The surface that this nanobody covers on its target, a bacterial VOC family protein, has two parts. One is a helix rich in charged side chains, most of them acidic. The other is a neighbouring stretch of strand and loop, where prolines and glycines lie among polar residues.

Target sequence: MIGYVTLGTNDLARAEKFYDALLAELGAKRVMANDRMRFYGAGPGQPMIAICTPADQNKATFGNGTMVALSAGSKEAVDRIYEKALELGGTDEGPPGQRNPRFYGGYFRDLDGNKLVAFVMG

Starting nanobody: EVQLVESGGGLVQPGGSLTLSCAASGFTSSNYYEAWYRQAPGKKRELVAAILYSGRLVYMDSVKGRFTISRDNAKNSVYLQMNSLRAEDTAVYYCARGDRDSDEGPSWGQGTLVTVSS

Backbone model:
């Protein structure tokens, strides 16, 4: 259903360092790029995340109420990804924990304020 | 009944030190994360330091090297050692404890005020 989503940044090189390291924990790597975008994917046919400077050349913003959910595969992976995000300078938005009987997740923001959750369903 | 009680807050000059304590009672599991949060007037609550379920420690960037979180399991307590305090560290500090396997969310203490003022 989803091909890719974009997350805006005001410093592409800084965002590359963050997402290179973070998404490697999910087995993802940069798979495509142009002068303002970097695409990350874990394999053919899988959804991608792109980081980008905005096409309209205005400042990127993080959008209230927007969040990208990263499927991590286990509680241990959720914990590792959350910890990696904070190590890379990201901001806590909720430590890893069981949110309901079937959802375990840890919430954080990247260096541009974009909100993410690393999660597993079980 | 689950309770978290913070203590150790107070008035301190810039460059000073304080140790915050959080005593926990009523918990029936040993699989917790434990954290200190703070909230300054007019600002949202933010994570200061945590001991994750794995036992790994995390700190916000502005306190790294100055603050240390630790746990004493025999006393069922968690501590925050705060050194080299700055005016921007002034806040109400809360401890929080979350059970990895419970869907009830974290438990919170009532908070202890730390004021850093010259």
């Amino acid at each position: 259903m989803i091909g890719y989503v974009t997350l805006g940044t005001n410093d592409l090189a800084r965002a590359e360092k963050f997402y290179d390291a973070l998404l490697a924990e999910l087995g993802a790597k940069r798979v495509m790029a142009n002068d303002r975008m970097r695409f990350y994917g874990a394999g053919p046919g899988q959804p991608m995340i792109a980081i980008c400077t905005p096409a309209d050349q205005n400042k990127a913003t993080f959008g209230n109420g927007t969040m990208v959910a990263l499927s991590a595969g286990s509680k241990e992976a959720v914990d590792r990804i959350y910890e990696k995000a904070l190590e890379l300078g990201g901001t806590d938005e909720g430590p890893p924990g069981q949110r309901n009987p079937r959802f375990y997740g840890g919430y954080f923001r990247d260096l541009d304020g974009n909100k993410l959750v690393a999660f597993v369903m079980g | 009944e689950v309770q978290l009680v913070e203590s150790g807050g107070g008035l301190v000059q810039p460059g000073g030190s304080l140790t915050l304590s959080c005593a926990a009672s009523g918990f029936t599991s040993s699989n917790y994360y434990e954290a200190w949060y703070r909230q300054a007037p007019g600002k949202k609550r933010e994570l200061v330091a945590a001991i994750l379920y794995s036992g790994r420690l995390v700190y916000m960037d502005s306190v790294k090297g100055r603050f240390t979180i630790s746990r004493d399991n025999a006393k069922n307590s968690v501590y925050l050692q705060m050194n080299s305090l700055r005016a921007e560290d002034t806040a109400v500090y809360y401890c929080a404890r979350g059970d990895r396997d419970s869907d009830e969310g974290p438990s919170w203490g009532q908070g202890t005020l730390v004021t850093v003022s010259s």

All structures and binding outcomes here are computed predictions, not experimental measurements. Residues are numbered sequentially along each chain, not by an antibody scheme. Each variant makes substitutions in the incumbent, the best binder so far, and is compared with it.

## Variant 1: position 102

Changing serine 102 to valine in the binder's CDR3 loop is predicted to impair binding. Ser102 only grazes the target's Gln98, and the valine variant cannot be placed on the target with confidence. So faint a contact does not explain the loss. Serine stays.

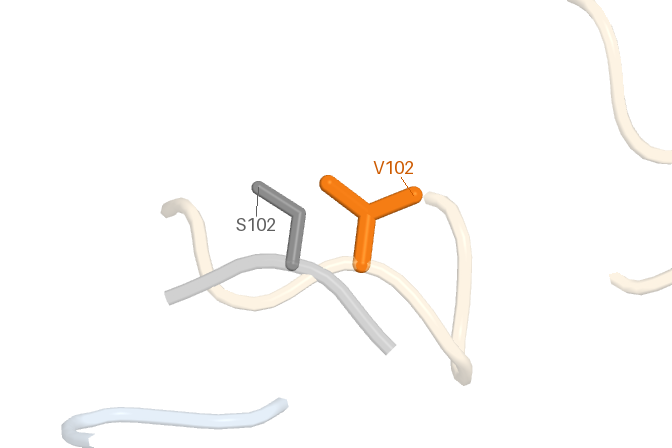
Serine 102 to valine, with the old side chain gray and the new one orange; target residues, blue in other close-ups, are too distant to be drawn. Each close-up shows one of several predicted models, with close polar atoms joined by dashes; some don't hold up in repeat predictions, and the text doesn't count them.

## Variant 2: position 33

With tyrosine 33 changed to asparagine in CDR1, the nanobody is expected to be a much weaker binder. Tyr33 rests against the target's Pro95, while the variant has no reliable binding geometry. Aromatic rings pair well with proline, and a short amide probably cannot replace that surface.

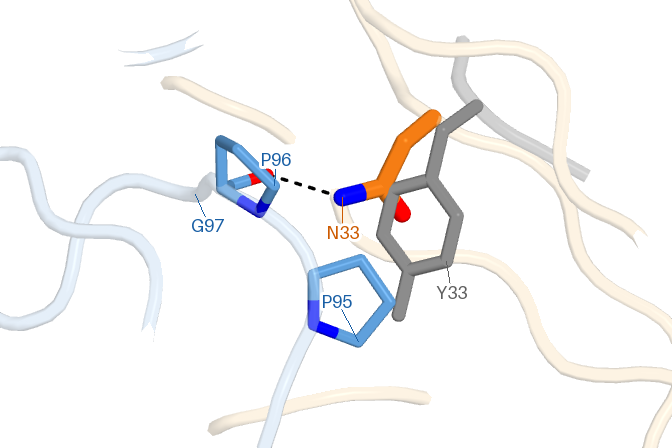
Tyrosine 33 to asparagine, beside target Pro95, Pro96 and Gly97.

## Variant 3: positions 52, 101 and 102

Leucine 52 to asparagine, aspartate 101 to leucine and serine 102 to lysine are together predicted to destabilize the complex severely. In the incumbent, Leu52 of CDR2 lies against target Glu83, and Asp101 of CDR3 forms a salt bridge with target Lys75. The variant's placement is uncertain. Losing both a nonpolar contact and a charge pair may be responsible, but the effects cannot be separated.

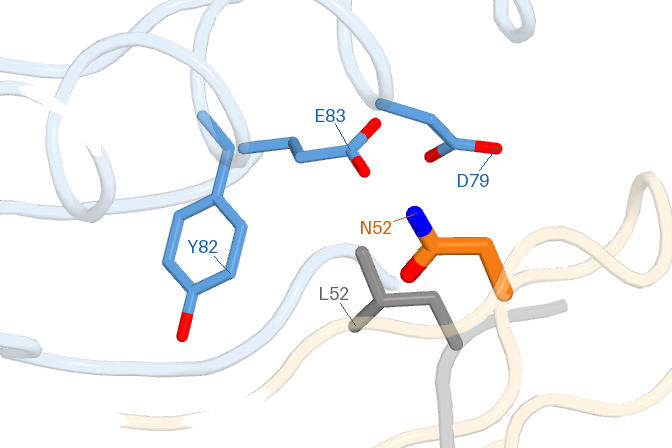
Leucine 52 to asparagine, near target Asp79, Tyr82 and Glu83.

## Variant 4: position 52

Substituting leucine 52 to tyrosine gives a design predicted to bind far worse. Leucine's contact with target Glu83 gives way to an ill-defined complex. A broad, rigid ring may be too bulky for this spot beside the helix.

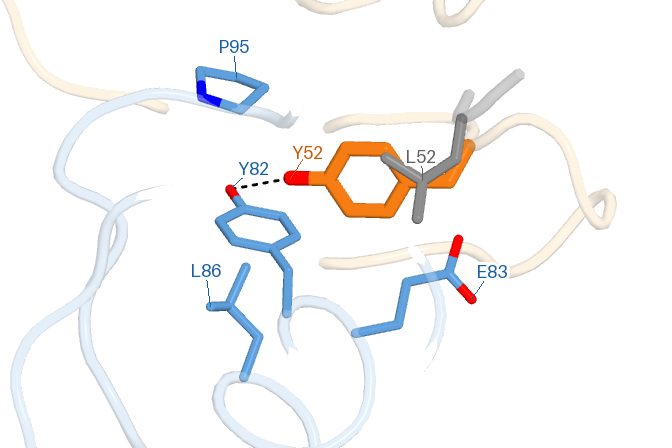
Leucine 52 to tyrosine, among target Tyr82, Glu83, Leu86 and Pro95.

## Variant 5: position 52

The change of leucine 52 to serine is inferior by the score. No dependable arrangement emerges, and serine is probably too short and polar to cover target Glu83 as leucine does. Together with the tyrosine result, this suggests a preference for a nonpolar side chain of moderate size.

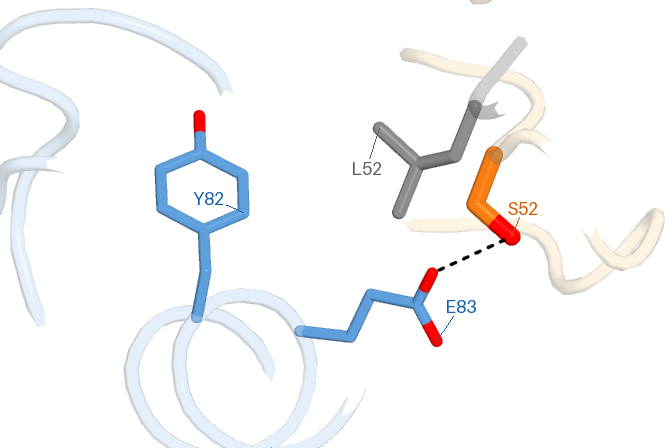
Leucine 52 to serine, with target Tyr82 and Glu83.

## Variant 6: positions 52, 100 and 103

Combining leucine 52 to arginine, arginine 100 to valine and aspartate 103 to threonine is predicted to impair binding greatly. On the target, Leu52 normally meets Glu83, Arg100 pairs with Glu76 and Asp79 and leans on Tyr104, and Asp103 touches Gln98 and Asn100. With all three altered, the binder finds no convincing position, and no single substitution can be blamed.

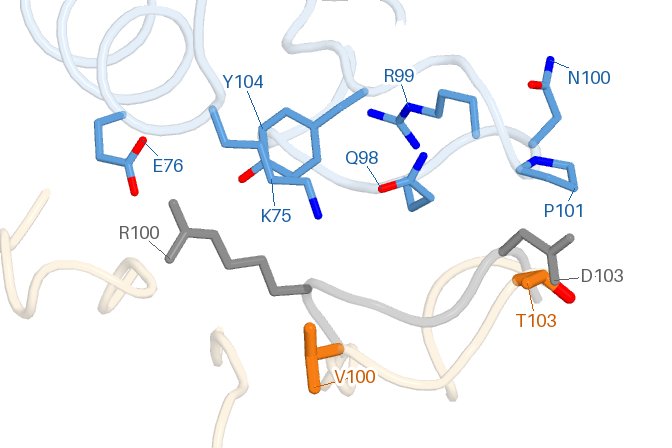
Arginine 100 to valine and aspartate 103 to threonine, laid onto the incumbent's pose near target Glu76, Gln98, Asn100 and Tyr104.

## Variant 7: position 53

Changing tyrosine 53 to histidine in CDR2 leaves predicted binding about the same. Tyr53 lies against target Pro96 and hydrogen-bonds to its backbone, whereas His53 meets target Tyr104 as the binder shifts. Leu52 moves from the target's Glu83 to its Asp79 and Pro96, binder Ser54 gains a hydrogen bond to that aspartate, and Arg100 loses its pairing with target Glu76. Gains and losses appear to cancel, and the incumbent stays.

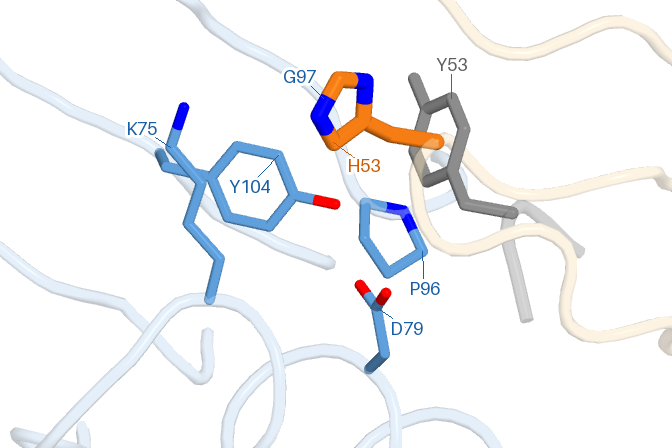
Tyrosine 53 to histidine, near target Asp79, Pro96 and Tyr104.

## Variant 8: positions 52, 56 and 100

A variant with leucine 52 to asparagine, arginine 56 to lysine and arginine 100 to tyrosine is expected to be a weaker binder. Leu52 contacts target Glu83, which Arg56 only brushes, and Arg100 pairs with the helix's acids. The new contacts cannot be read reliably. Lost packing or lost charge could each contribute.

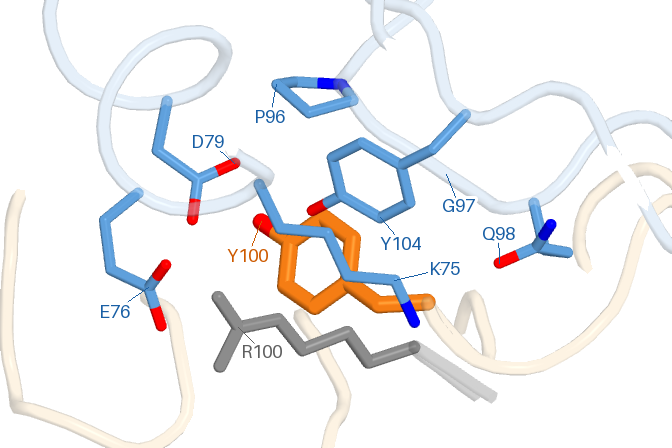
Arginine 100 to tyrosine, laid onto the incumbent's pose near target Glu76, Asp79 and Tyr104.

## Variant 9: position 100

With arginine 100 changed to threonine, the design is predicted to bind about as well as before. The salt bridges to target Glu76 and Asp79 disappear, and threonine scarcely reaches target Gln98. The binder shifts, bringing Leu52 onto target Asp79 and Pro96, while Tyr53 loses its backbone hydrogen bond and meets target Lys75. This repositioning may compensate for the missing arginine. The starting design remains the incumbent.

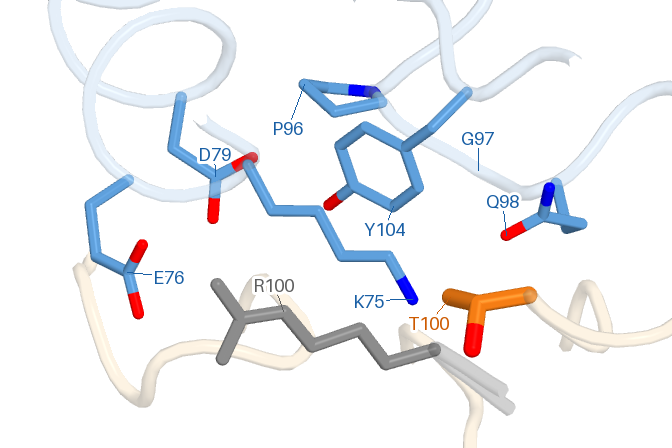
Arginine 100 to threonine, with target Glu76, Asp79, Gln98 and Tyr104.

## Variant 10: position 98

Substituting glycine 98 to lysine in CDR3 is predicted to stabilize the complex. The glycine has no lasting contact, but lysine hydrogen-bonds to the backbone of target Gln98. Binder Arg100 also gains a backbone-to-backbone hydrogen bond with that glutamine and a hydrogen bond to target Tyr104. Lysine's long reach seems to help seat the loop along the target's strand. This variant becomes the incumbent.

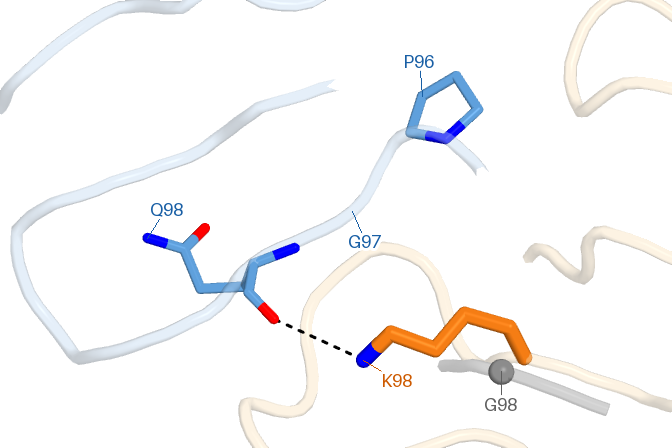
Glycine 98 to lysine, beside target Pro96, Gly97 and Gln98.

## Variant 11: positions 33, 52 and 101

Tyrosine 33 to isoleucine, leucine 52 to lysine and aspartate 101 to tryptophan make a design that is far inferior by the score. They remove the ring on target Pro95, the leucine now touching target Tyr82 and Glu83, and the charge paired with target Lys75. Any of these losses might matter, and the modelled complex is too uncertain to show what replaces them.

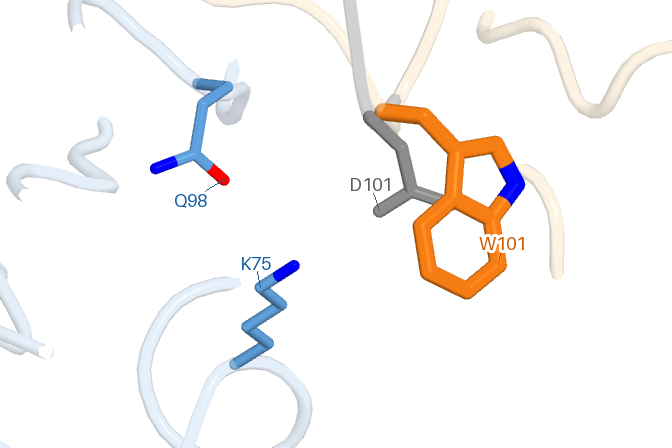
Aspartate 101 to tryptophan, laid onto the incumbent's pose beside target Lys75 and Gln98.

## Variant 12: position 103

Changing aspartate 103 to glutamine makes little difference to predicted binding. The contacts slide along the target from Gln98 and Asn100 to Asn100 and Pro101, which suggests that a negative charge is dispensable here. The incumbent keeps its aspartate.

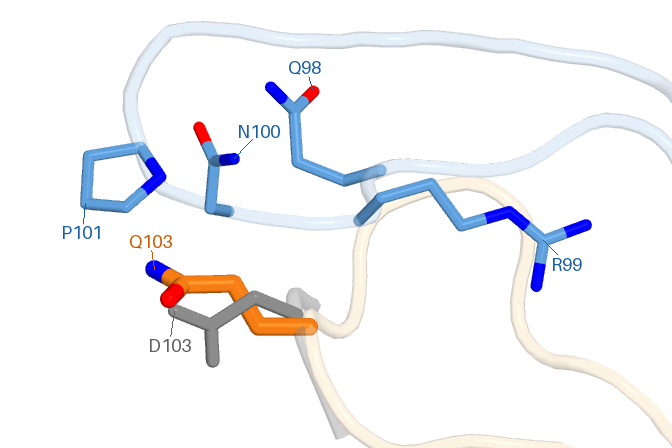
Aspartate 103 to glutamine, along target Gln98, Arg99, Asn100 and Pro101.

## Variant 13: positions 33, 52 and 98

With tyrosine 33 to valine, leucine 52 to tyrosine and lysine 98 to asparagine, the nanobody is predicted to bind much worse. It has no well-defined seat on the target. Tyr52 is already unfavorable alone in the starting design; in addition, valine offers no ring to target Pro95, and asparagine may fall short of the target's Gln98 backbone.

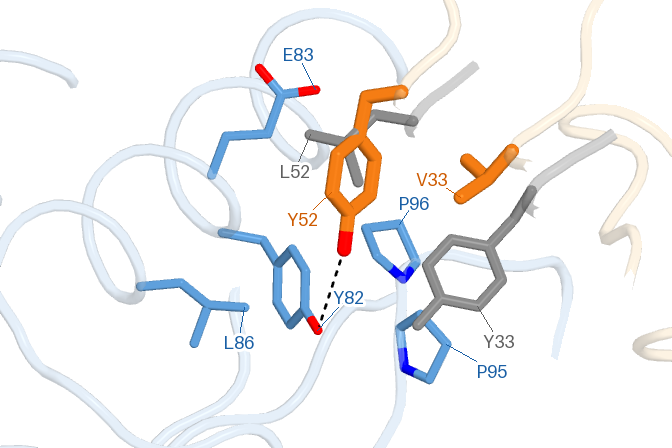
Leucine 52 to tyrosine and tyrosine 33 to valine, near target Tyr82, Glu83 and Pro95.

## Variant 14: position 33

The substitution of tyrosine 33 to glutamate is predicted to destabilize the complex greatly. The ring against target Pro95 is gone, and no trustworthy arrangement results. As with asparagine, the likely problem is lost aromatic surface, here perhaps compounded by adding an acid near an already acidic target face.

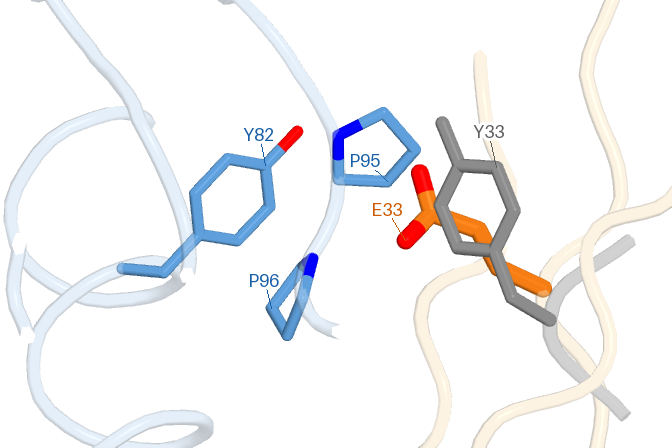
Tyrosine 33 to glutamate, with target Tyr82, Pro95 and Pro96.

## Variant 15: position 52

Changing leucine 52 to methionine is predicted to improve binding. Methionine keeps the contacts with target Tyr82 and Glu83 and also reaches Pro96, although binder Asp103 parts from target Gln98. A flexible, unbranched, nonpolar chain probably spans the gap between helix and loop in a way that short serine and rigid tyrosine cannot. Met52 joins Lys98 in the incumbent.

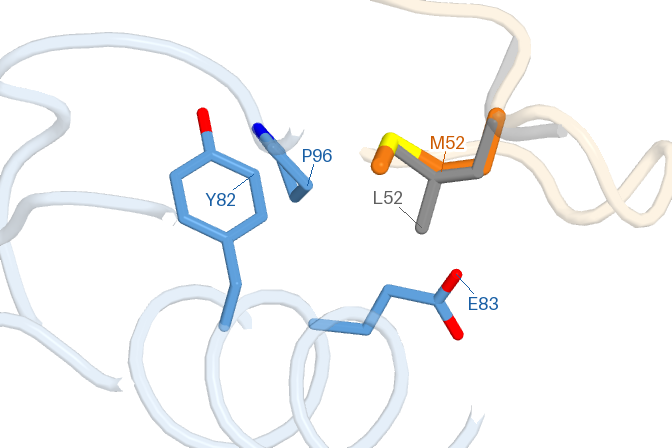
Leucine 52 to methionine, among target Tyr82, Glu83 and Pro96.

## Variant 16: position 100

With arginine 100 changed to valine, the design is expected to be a far weaker binder. Valine retains the backbone hydrogen bond with target Gln98 but loses the salt bridges to Glu76 and Asp79 and the contacts with Tyr104. Elsewhere, binder Lys44 loses its salt bridge to target Glu93, and Lys98 its hydrogen bond.

Why is the similarly sized threonine tolerated in variant 9? That variant lacks Lys98 and Met52 and shifts into new contacts, whereas none appear here. The arginine's value may therefore depend on the rest of the design.

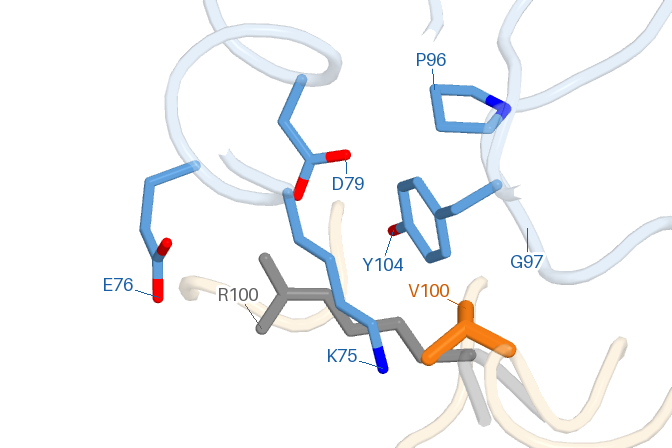
Arginine 100 to valine, near target Glu76, Asp79 and Tyr104.

## Variant 17: positions 31, 34 and 103

Asparagine 31 to aspartate, glutamate 34 to aspartate and aspartate 103 to threonine are together superior by the score. Neither CDR1 position engages the target steadily, before or after. Thr103 lies against target Arg99 as well as Asn100, and the binder's framework Tyr37 recovers a hydrogen bond to target Asp92 seen in the starting design. Threonine's methyl group may add packing, but indirect effects of CDR1 cannot be excluded. All three substitutions are carried forward.

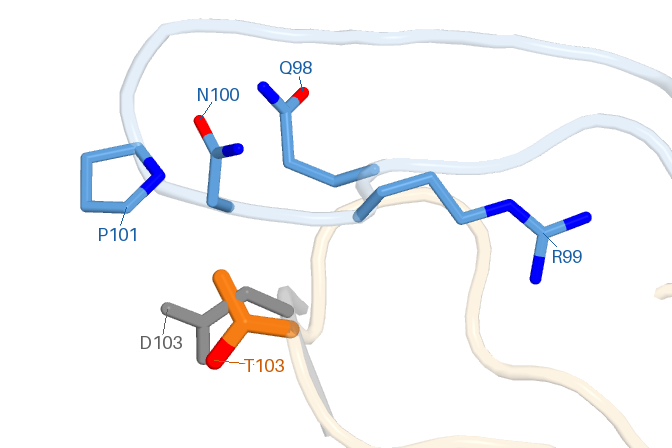
Aspartate 103 to threonine, along target Gln98, Arg99, Asn100 and Pro101.

## Variant 18: positions 33, 100 and 102

Combining tyrosine 33 to valine, arginine 100 to tyrosine and serine 102 to leucine is predicted to impair binding severely. The binder's location becomes uncertain. Ser102 hardly meets the target, but the ring on target Pro95 and the charge facing target Glu76 and Asp79 are both removed. Each position has shown sensitivity on its own, so all may contribute.

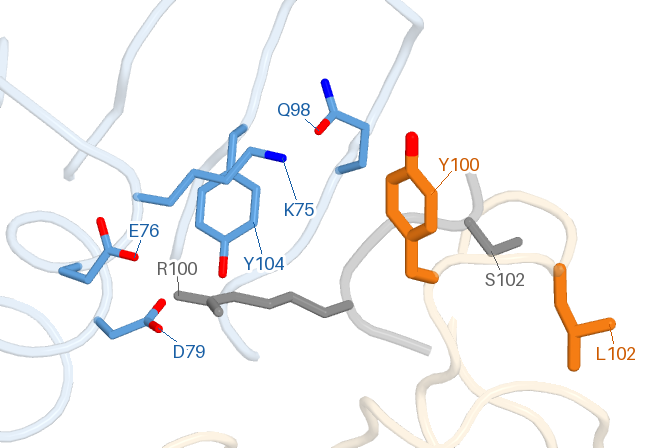
Arginine 100 to tyrosine and serine 102 to leucine, laid onto the incumbent's pose near target Glu76, Asp79, Gln98 and Tyr104.

## Variant 19: positions 52, 98 and 103

A design with methionine 52 to arginine, lysine 98 to arginine and threonine 103 to aspartate is predicted to bind far worse. No credible complex emerges. Arg52 brings charge to methionine's place among target Tyr82, Glu83 and Pro96; Arg98 may not fit along target Gly97 and Gln98 as lysine does; and Asp103 replaces the threonine against target Arg99. Their individual shares are unknown, and the incumbent stands.

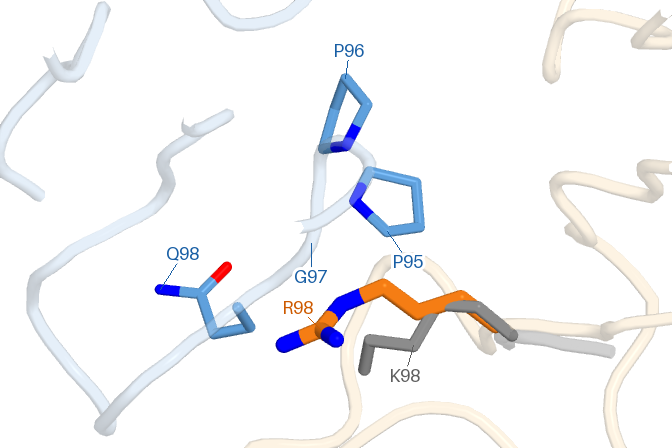
Lysine 98 to arginine, beside target Pro95, Pro96, Gly97 and Gln98.

## The resulting design

The best design overall is variant 17, which differs from the start by Asp31, Asp34, Met52, Lys98 and Thr103. It is predicted to bind far better than the starting nanobody, and its interface is modelled with confidence.

Final sequence: EVQLVESGGGLVQPGGSLTLSCAASGFTSSDYYDAWYRQAPGKKRELVAAIMYSGRLVYMDSVKGRFTISRDNAKNSVYLQMNSLRAEDTAVYYCARKDRDSTEGPSWGQGTLVTVSS

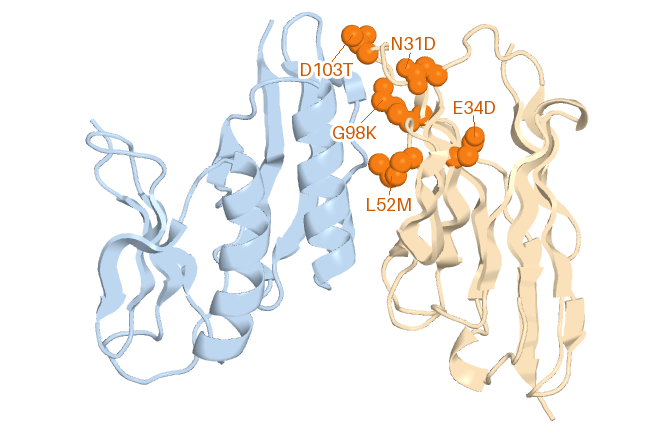
The whole final complex, with the target pale blue, the binder pale orange and the side chains that differ from the start as orange spheres.

Around the target's Pro95 and Pro96, the predictions favor aromatic and nonpolar surface: tyrosine at binder position 33, a ring at 53, and flexible methionine at 52 reaching across from the helix. Along the target's Gln98 backbone they favor hydrogen bonds, from Lys98 and the main chain of Arg100. Neutral polar side chains suit binder position 103, though threonine's own contribution is not isolated.

On the helix, the favored design matches charges, pairing binder Arg100 with target Glu76 and Asp79, Asp101 with target Lys75, and Arg56 with target Glu83. Binder Val58 covers target Leu86, while framework Tyr37 and Leu47 meet target Asp92.

The predictions argue against trading Tyr33 for a smaller polar or acidic residue, placing a tiny or bulky aromatic side chain at 52, or putting valine at 102. Charged residues at 52 also fare poorly, though they appear only alongside other substitutions. Once Lys98 and Met52 are present, keeping arginine at 100 is strongly favored over valine.